Designing a minibinder against an ATP-cone domain

The target is an ATP-cone domain-containing protein from Candidatus Saccharibacteria: MNFVIKSNGVTEAYDSYKLEKSLIEAFRITKSPAGQAEHSTKYVLAEFQKWVQDKPEITSSDISRQVGKILGNIDPSTAYIFKNFKSII

The starting design is a 92-residue minibinder: DELIKLSKKSKQRILNLLKKTGFKGVLAVRIADKDDDEPIDPKKIKLKKVKSLRILGNKVVLRAINENGEDVIAQWDKNSEQAKRILEIAQQ

Predicted structure:
């Protein structure tokens, strides 16, 4: 179980569904094909889970940085959108 | 799995313990928003305040703020000596 420290200091349980929605939205903005977006989103979620599983508490900035790195290796344009748009978790 | 309610007094006592002894017997200490490949020497972390304490399975998890305003997240096995001392302070 992992917790997210939000920018206002409040702590919430990590919800991978929120991250999934943010990734799909970033792919929509870059006009990625839906099948590719779904495949890439599953990949990014799996890789992020490997990073987060031993970290009981993380920040919203941790998520942006780590997901941005993973996504940047496969789709730099979408990674830029994810890191710079208000739809980030 | 439990967020432990800490009084201001308990937060200060935990802070004083960690300032005096440093982190001992930790499973991990990290500064949030930094990559894992940026090694952090726990002895060089200068804490400013304790924010929260949580029991998560067999781990005690502490969130603190360092002198640069960064979140420091430390975890111990709950049976470690320093974790027991922290939990004892929290119950006072």
């Amino acid at each position: 179980m992992n917790f997210v420290i939000k920018s206002n200091g409040v702590t919430e349980a990590y919800d991978s569904y929120k991250l999934e929605k943010s990734l799909i939205e970033a792919f929509r903005i870059t006009k990625s094909p839906a099948g590719q977006a779904e495949h890439s989103t599953k990949y990014v979620l799996a890789e992020f889970q490997k990073w987060v599983q031993d970290k009981p508490e993380i920040t919203s900035s941790d998520i942006s940085r780590q997901v941005g790195k993973i996504l940047g290796n496969i789709d730099p344009s979408t990674a830029y959108i994810f890191k710079n748009f208000k739809s980030i978790i | 799995d439990e967020l432990i309610k800490l009084s201001k007094k308990s937060k200060q006592r935990i802070l004083n313990l960690l300032k005096k002894t440093g982190f001992k017997g930790v499973l991990a200490v990290r500064i949030a928003d930094k990559d894992d490949d940026e090694p952090i020497d726990p002895k060089k972390i200068k804490l400013k305040k304790v924010k929260s304490l949580r029991i998560l399975g067999n781990k005690v998890v502490l969130r603190a703020i360092n002198e640069n305003g960064e979140d420091v997240i430390a975890q111990w096995d709950k049976n470690s000596e320093q974790a027991k001392r922290i939990l004892e302070i929290a119950q006072q």

The site centers on the target's loop from Asp54 to Thr59. Around it lie Met1 and Asn2, strand residues Phe3, Ile5, Gly9 and Thr11, and helical residues including Trp51, Ser61, Asp62, Arg65 and Lys69. The binder faces this surface with several strands and a largely acidic loop.

All structures and outcomes here are computed, and none has been confirmed by experiment. Each variant is built on the incumbent, the best design so far, and compared with it.

For the Asp35 to Gln variant, the predicted strength of binding shrinks sharply. In the binder's loop, Asp35 forms salt bridges with the target's Arg65 and Lys69, whereas the variant finds no reliable placement. Glutamine can hydrogen bond but is neutral, so this basic patch probably wants a negative charge.

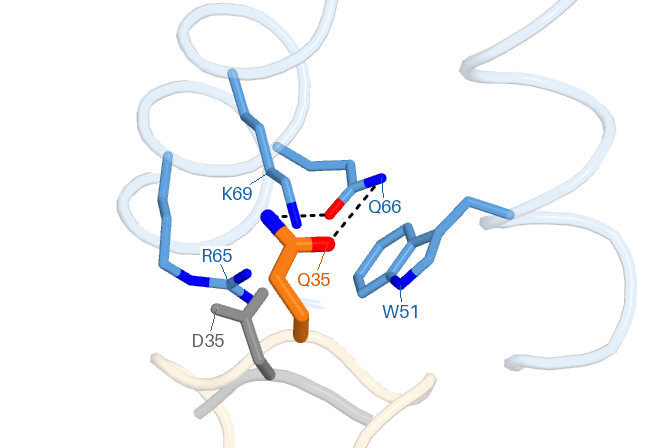
Asp35 to Gln near the target's Arg65 and Lys69, with the old side chain gray, the new one orange and target residues blue. These views use one predicted model apiece and draw its polar contacts as dashes; the text goes by what most predictions agree on, which may be fewer bonds.

According to the prediction, the Asp71 to Val variant binds the target better than the incumbent. On the binder's fifth strand, aspartate only grazes the target's Ile5 and Thr59, and valine only grazes Ile5. Elsewhere, binder Asp35 loses its salt bridge to target Arg65. These contacts do not explain the gain, though valine generally suits strands and may be a better neighbor for isoleucine. Val71 is carried forward.

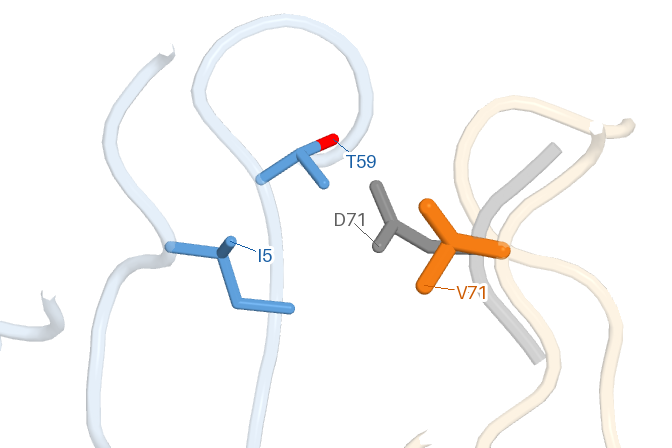
Asp71 to Val, with the target's Ile5 and Thr59.

Changing Lys34 to Leu is predicted to be a major setback. This binder loop residue hydrogen bonds to the target's Arg65 through its backbone, and with leucine the complex becomes uncertain. Leucine has the same backbone atoms, so the cause may be indirect, such as a shift in loop shape.

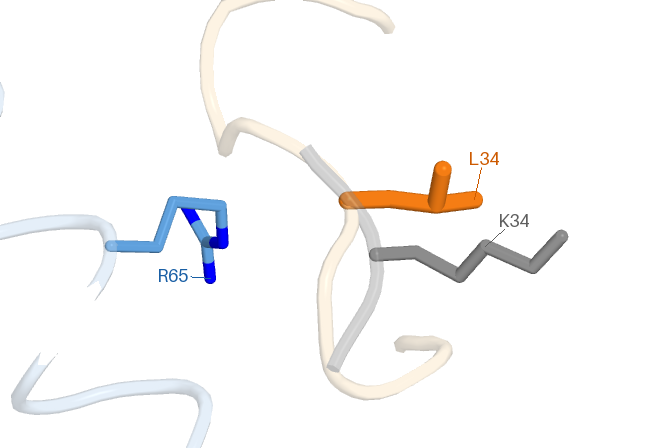
Lys34 to Leu, with the target's Arg65.

Ser52 to Asp hurts modelled binding badly. Serine, on the binder's third strand, only brushes the target's Glu57, yet the aspartate variant cannot be docked with confidence. Repulsion between neighboring acids is a plausible reason.

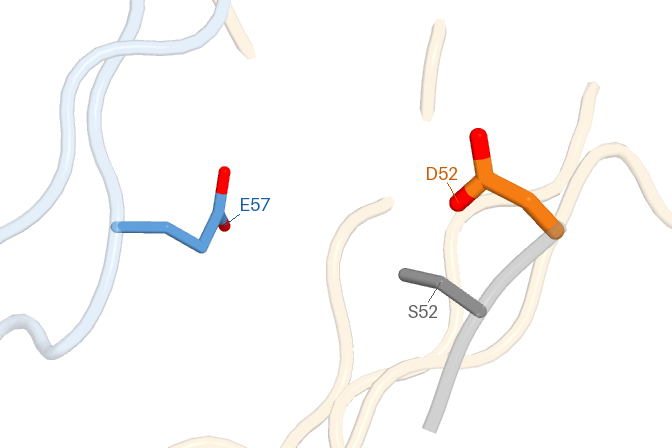
Ser52 to Asp, with the target's Glu57.

For predicted binding, Leu56 to Ile is very harmful. Leucine, also on the third strand, rests against the target's Met1 and Pro56. Isoleucine keeps Pro56 but exchanges Met1 for Phe3. The two side chains are equal in size, so branching close to the backbone may fit this surface poorly.

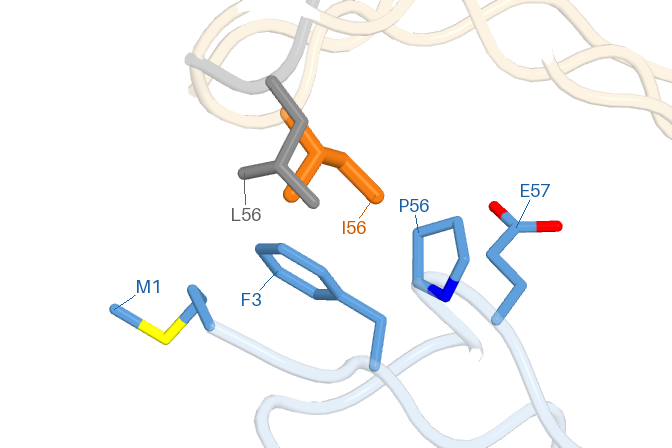
Leu56 to Ile, with the target's Met1, Phe3 and Pro56.

Changing Arg30 to Tyr is expected to lower binding greatly. From the binder's second strand, arginine lies against the target's Lys55, hydrogen bonds to the Glu57 backbone and pairs with Asp62. With tyrosine, no dependable arrangement emerges. A neutral ring cannot form that salt bridge, which probably outweighs any relief from removing a positive charge near target Arg65.

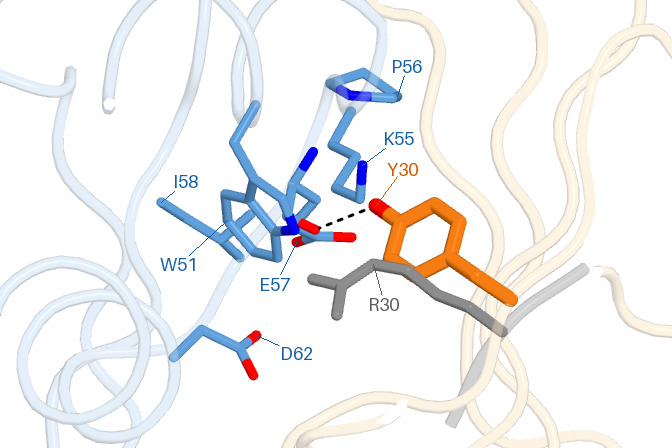
Arg30 to Tyr, with the target's Lys55, Glu57 and Asp62.

With Asp36 to His, computed binding strength falls steeply. In the binder's loop, aspartate touches and hydrogen bonds to the target's Trp51 and forms a salt bridge with Lys55. Histidine holds no lasting contact, although binder Asp35 regains its bridge to target Arg65. A carboxylate seems better suited to this spot than a mostly neutral ring.

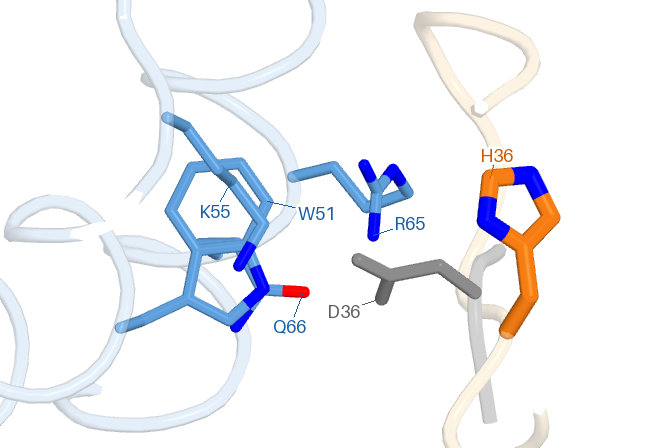
Asp36 to His, with the target's Trp51 and Lys55.

The Val61 to Leu variant is predicted to bind far worse than the incumbent. Valine, on the binder's fourth strand, sits against the target's Pro56 and Glu57, while leucine leaves the binder without a convincing position. The longer side chain may crowd the target's loop.

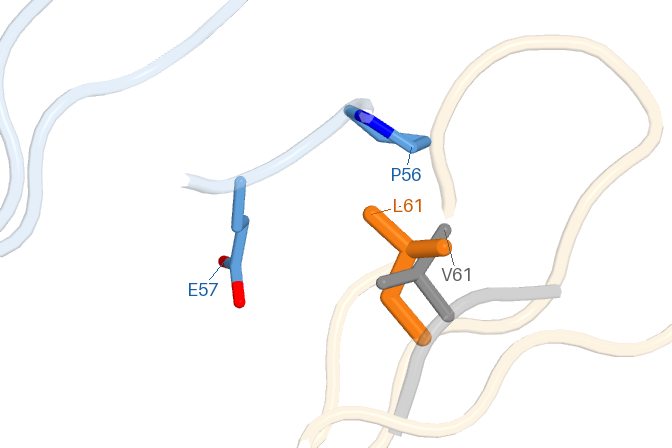
Val61 to Leu, with the target's Pro56 and Glu57.

Changing Leu56 to Trp is predicted to be a major improvement. Where leucine touches the target's Met1 and Pro56, tryptophan spreads across Asp54, Lys55 and Pro56 and hydrogen bonds to the Met1 backbone. A broad ring with a hydrogen bond donor plausibly suits this mix of nonpolar surface and backbone atoms. Elsewhere, binder Asp1 gains contacts with target Met1 and Phe3, binder Asp35 settles against target Arg65, and binder Val61 loses touch with target Glu57. Trp56 joins Val71 in the incumbent.

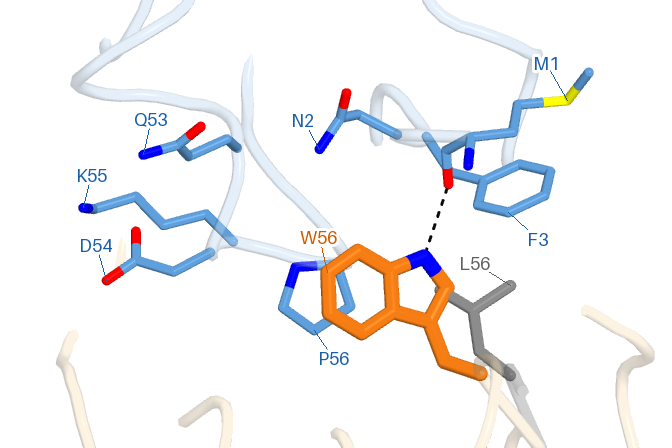
Leu56 to Trp, with the target's Met1, Asp54, Lys55 and Pro56.

Asp36 to Glu neither helps nor hurts modelled binding appreciably. In the present incumbent, aspartate touches and hydrogen bonds to the target's Trp51 but no longer bridges to Lys55. The longer glutamate does all of these, while binder Asp35 loses its packing against target Arg65. Either acid appears adequate, and Asp36 stays.

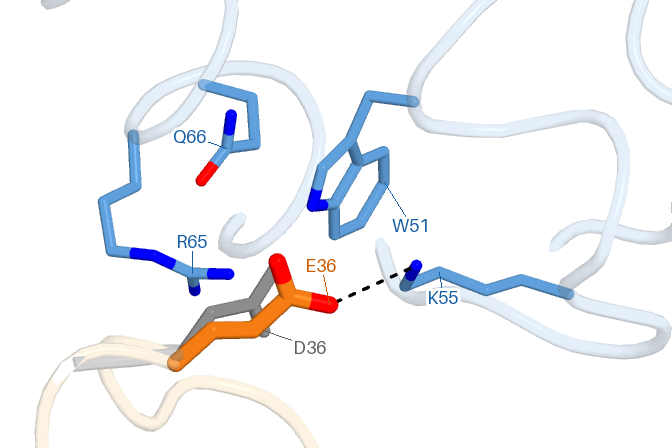
Asp36 to Glu, with the target's Trp51 and Lys55.

For predicted binding, Trp56 to Val is highly damaging. Valine touches the target's Met1, Phe3 and Pro56, but gives up Asp54, Lys55 and the hydrogen bond to Met1. Binder Asp1 also loses its bond to Met1, and binder Arg63 its salt bridge to target Glu57, although binder Val61 regains contact there. Like isoleucine, valine branches early and probably cannot cover the patch.

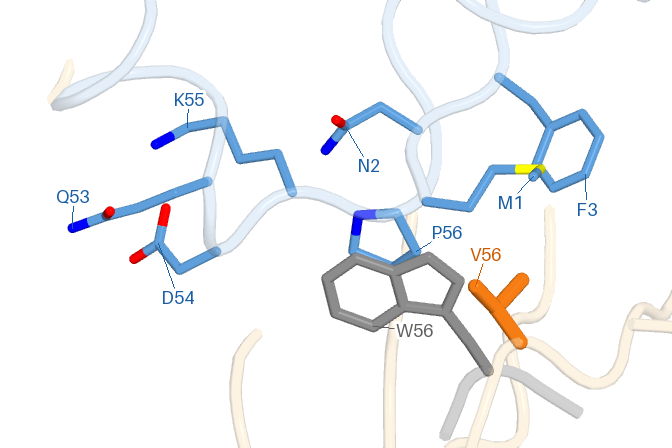
Trp56 to Val, with the target's Met1, Phe3, Asp54, Lys55 and Pro56.

Changing Trp56 to Glu is expected to weaken binding severely. The ring that spans the target's Asp54 to Pro56 and bonds to Met1 is gone, and no credible complex results. Glutamate offers little nonpolar surface and may also be repelled by target Asp54.

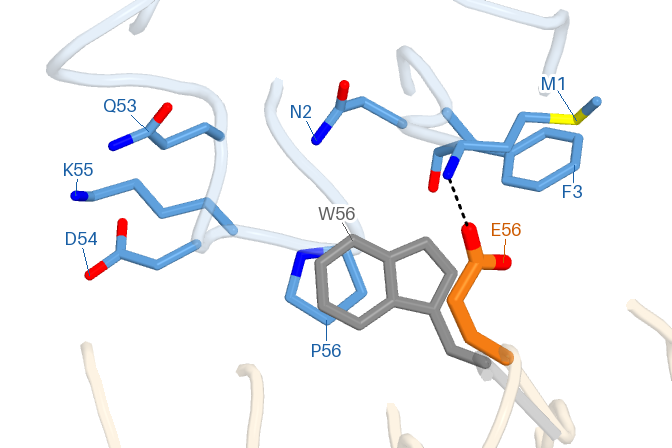
Trp56 to Glu, with the target's Met1, Asp54, Lys55 and Pro56.

For the Arg63 to Val variant, predicted binding strength declines. From the binder's fourth strand, arginine lies along the target's Ile5, hydrogen bonds to the Gly9 backbone and forms a salt bridge with Glu57. Valine touches Ile5 and Glu57 but makes neither polar interaction, which likely contributes to the loss. Contacts also shift elsewhere, with binder Gln75 losing its hydrogen bond to the target's Asp54 backbone.

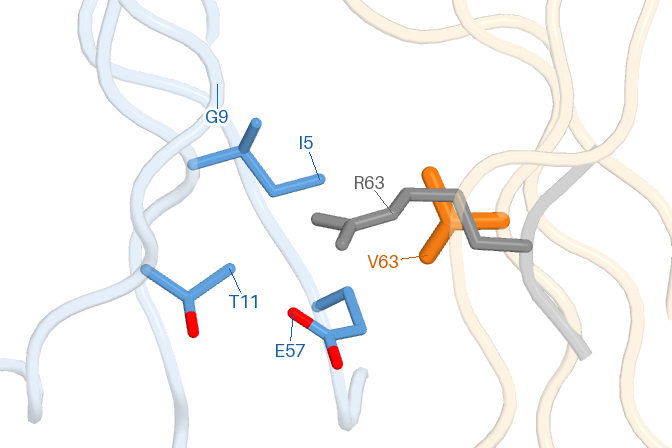
Arg63 to Val, with the target's Ile5, Gly9 and Glu57.

According to the prediction, the Arg63 to Ser variant binds far worse than the incumbent. Serine scarcely reaches the target's Ile5 and Glu57 and makes no bond to Gly9, so it is probably too short. Binder Gln75 again loses its hydrogen bond, and the binder's acidic loop gains some contacts while losing others.

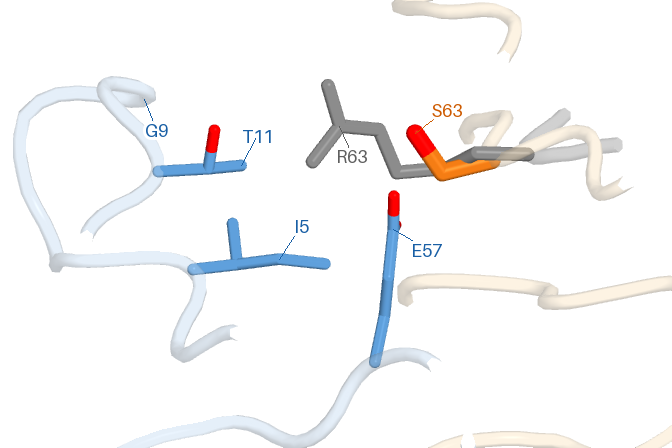
Arg63 to Ser, with the target's Ile5, Gly9 and Glu57.

Arg63 to His is a predicted setback. Histidine preserves contact with the target's Ile5 but loses the Gly9 hydrogen bond and the Glu57 salt bridge. As with valine, nonpolar contact seems to replace only part of what arginine supplies.

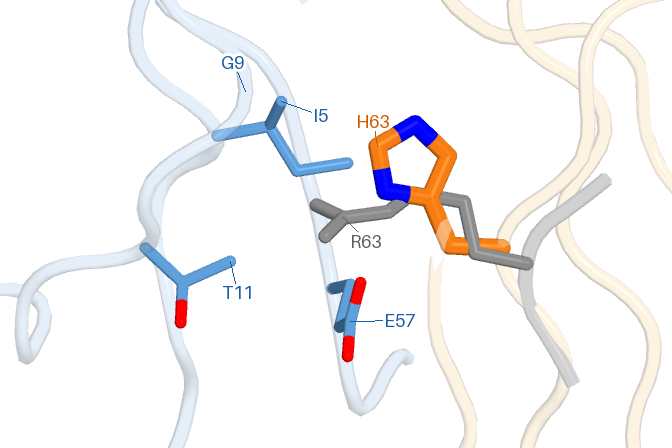
Arg63 to His, with the target's Ile5, Gly9 and Glu57.

Arg63 to Lys hurts computed binding greatly. Lysine keeps both the contact with the target's Ile5 and the salt bridge to Glu57, so charge alone is apparently insufficient. Every replacement tried here loses the Gly9 hydrogen bond, which suggests a role for arginine's long reach and flat guanidinium group. The contacts do not explain why lysine fares worse than valine or histidine.

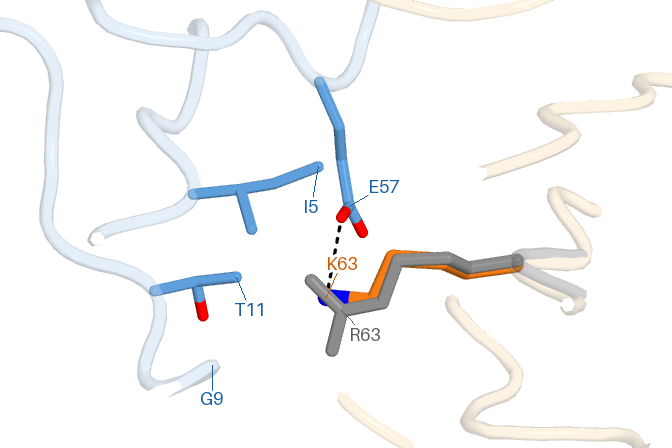
Arg63 to Lys, with the target's Ile5, Gly9 and Glu57.

The best design overall carries Asp71 to Val and Leu56 to Trp. It is predicted to bind far better than the start, with a confidently modelled interface, and its sequence is: DELIKLSKKSKQRILNLLKKTGFKGVLAVRIADKDDDEPIDPKKIKLKKVKSLRIWGNKVVLRAINENGEVVIAQWDKNSEQAKRILEIAQQ

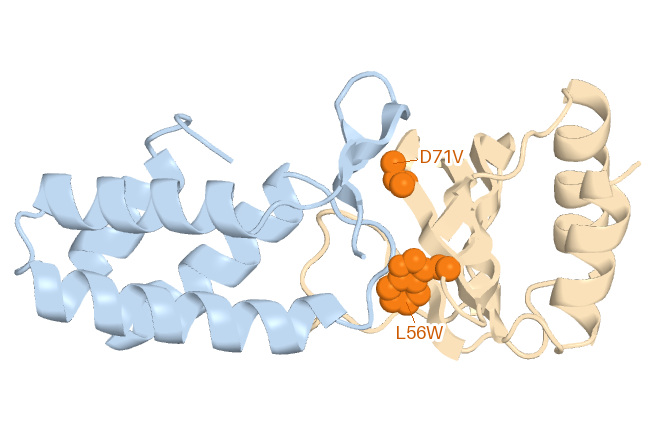
The final complex, with the target pale blue, the binder pale orange and the changed side chains as orange spheres.

The predictions favor a binder that surrounds the target's central loop. They prefer tryptophan at binder position 56, covering target Asp54 to Pro56 and bonding to Met1, with a compact valine at 61 against target Pro56. They favor arginine at 30, for target Asp62 and the Glu57 backbone, and at 63, for target Ile5, Gly9 and Glu57. In the binder's loop they favor aspartate at 35 facing target Arg65 and Lys69, either acid at 36 facing target Trp51, and lysine over leucine at 34. At the margin, valine is preferred to aspartate at 71. Binder Asp1, Asp33, Asp37, Arg54, Ile73 and Gln75 also contact the target but are not varied.

The same predictions argue against removing the acid at binder position 35 or 36, adding one at 52 or 56, placing isoleucine or valine at 56, or using tyrosine at 30. Even conservative changes, such as leucine at 61 or lysine at 63, are expected to cost a great deal of binding.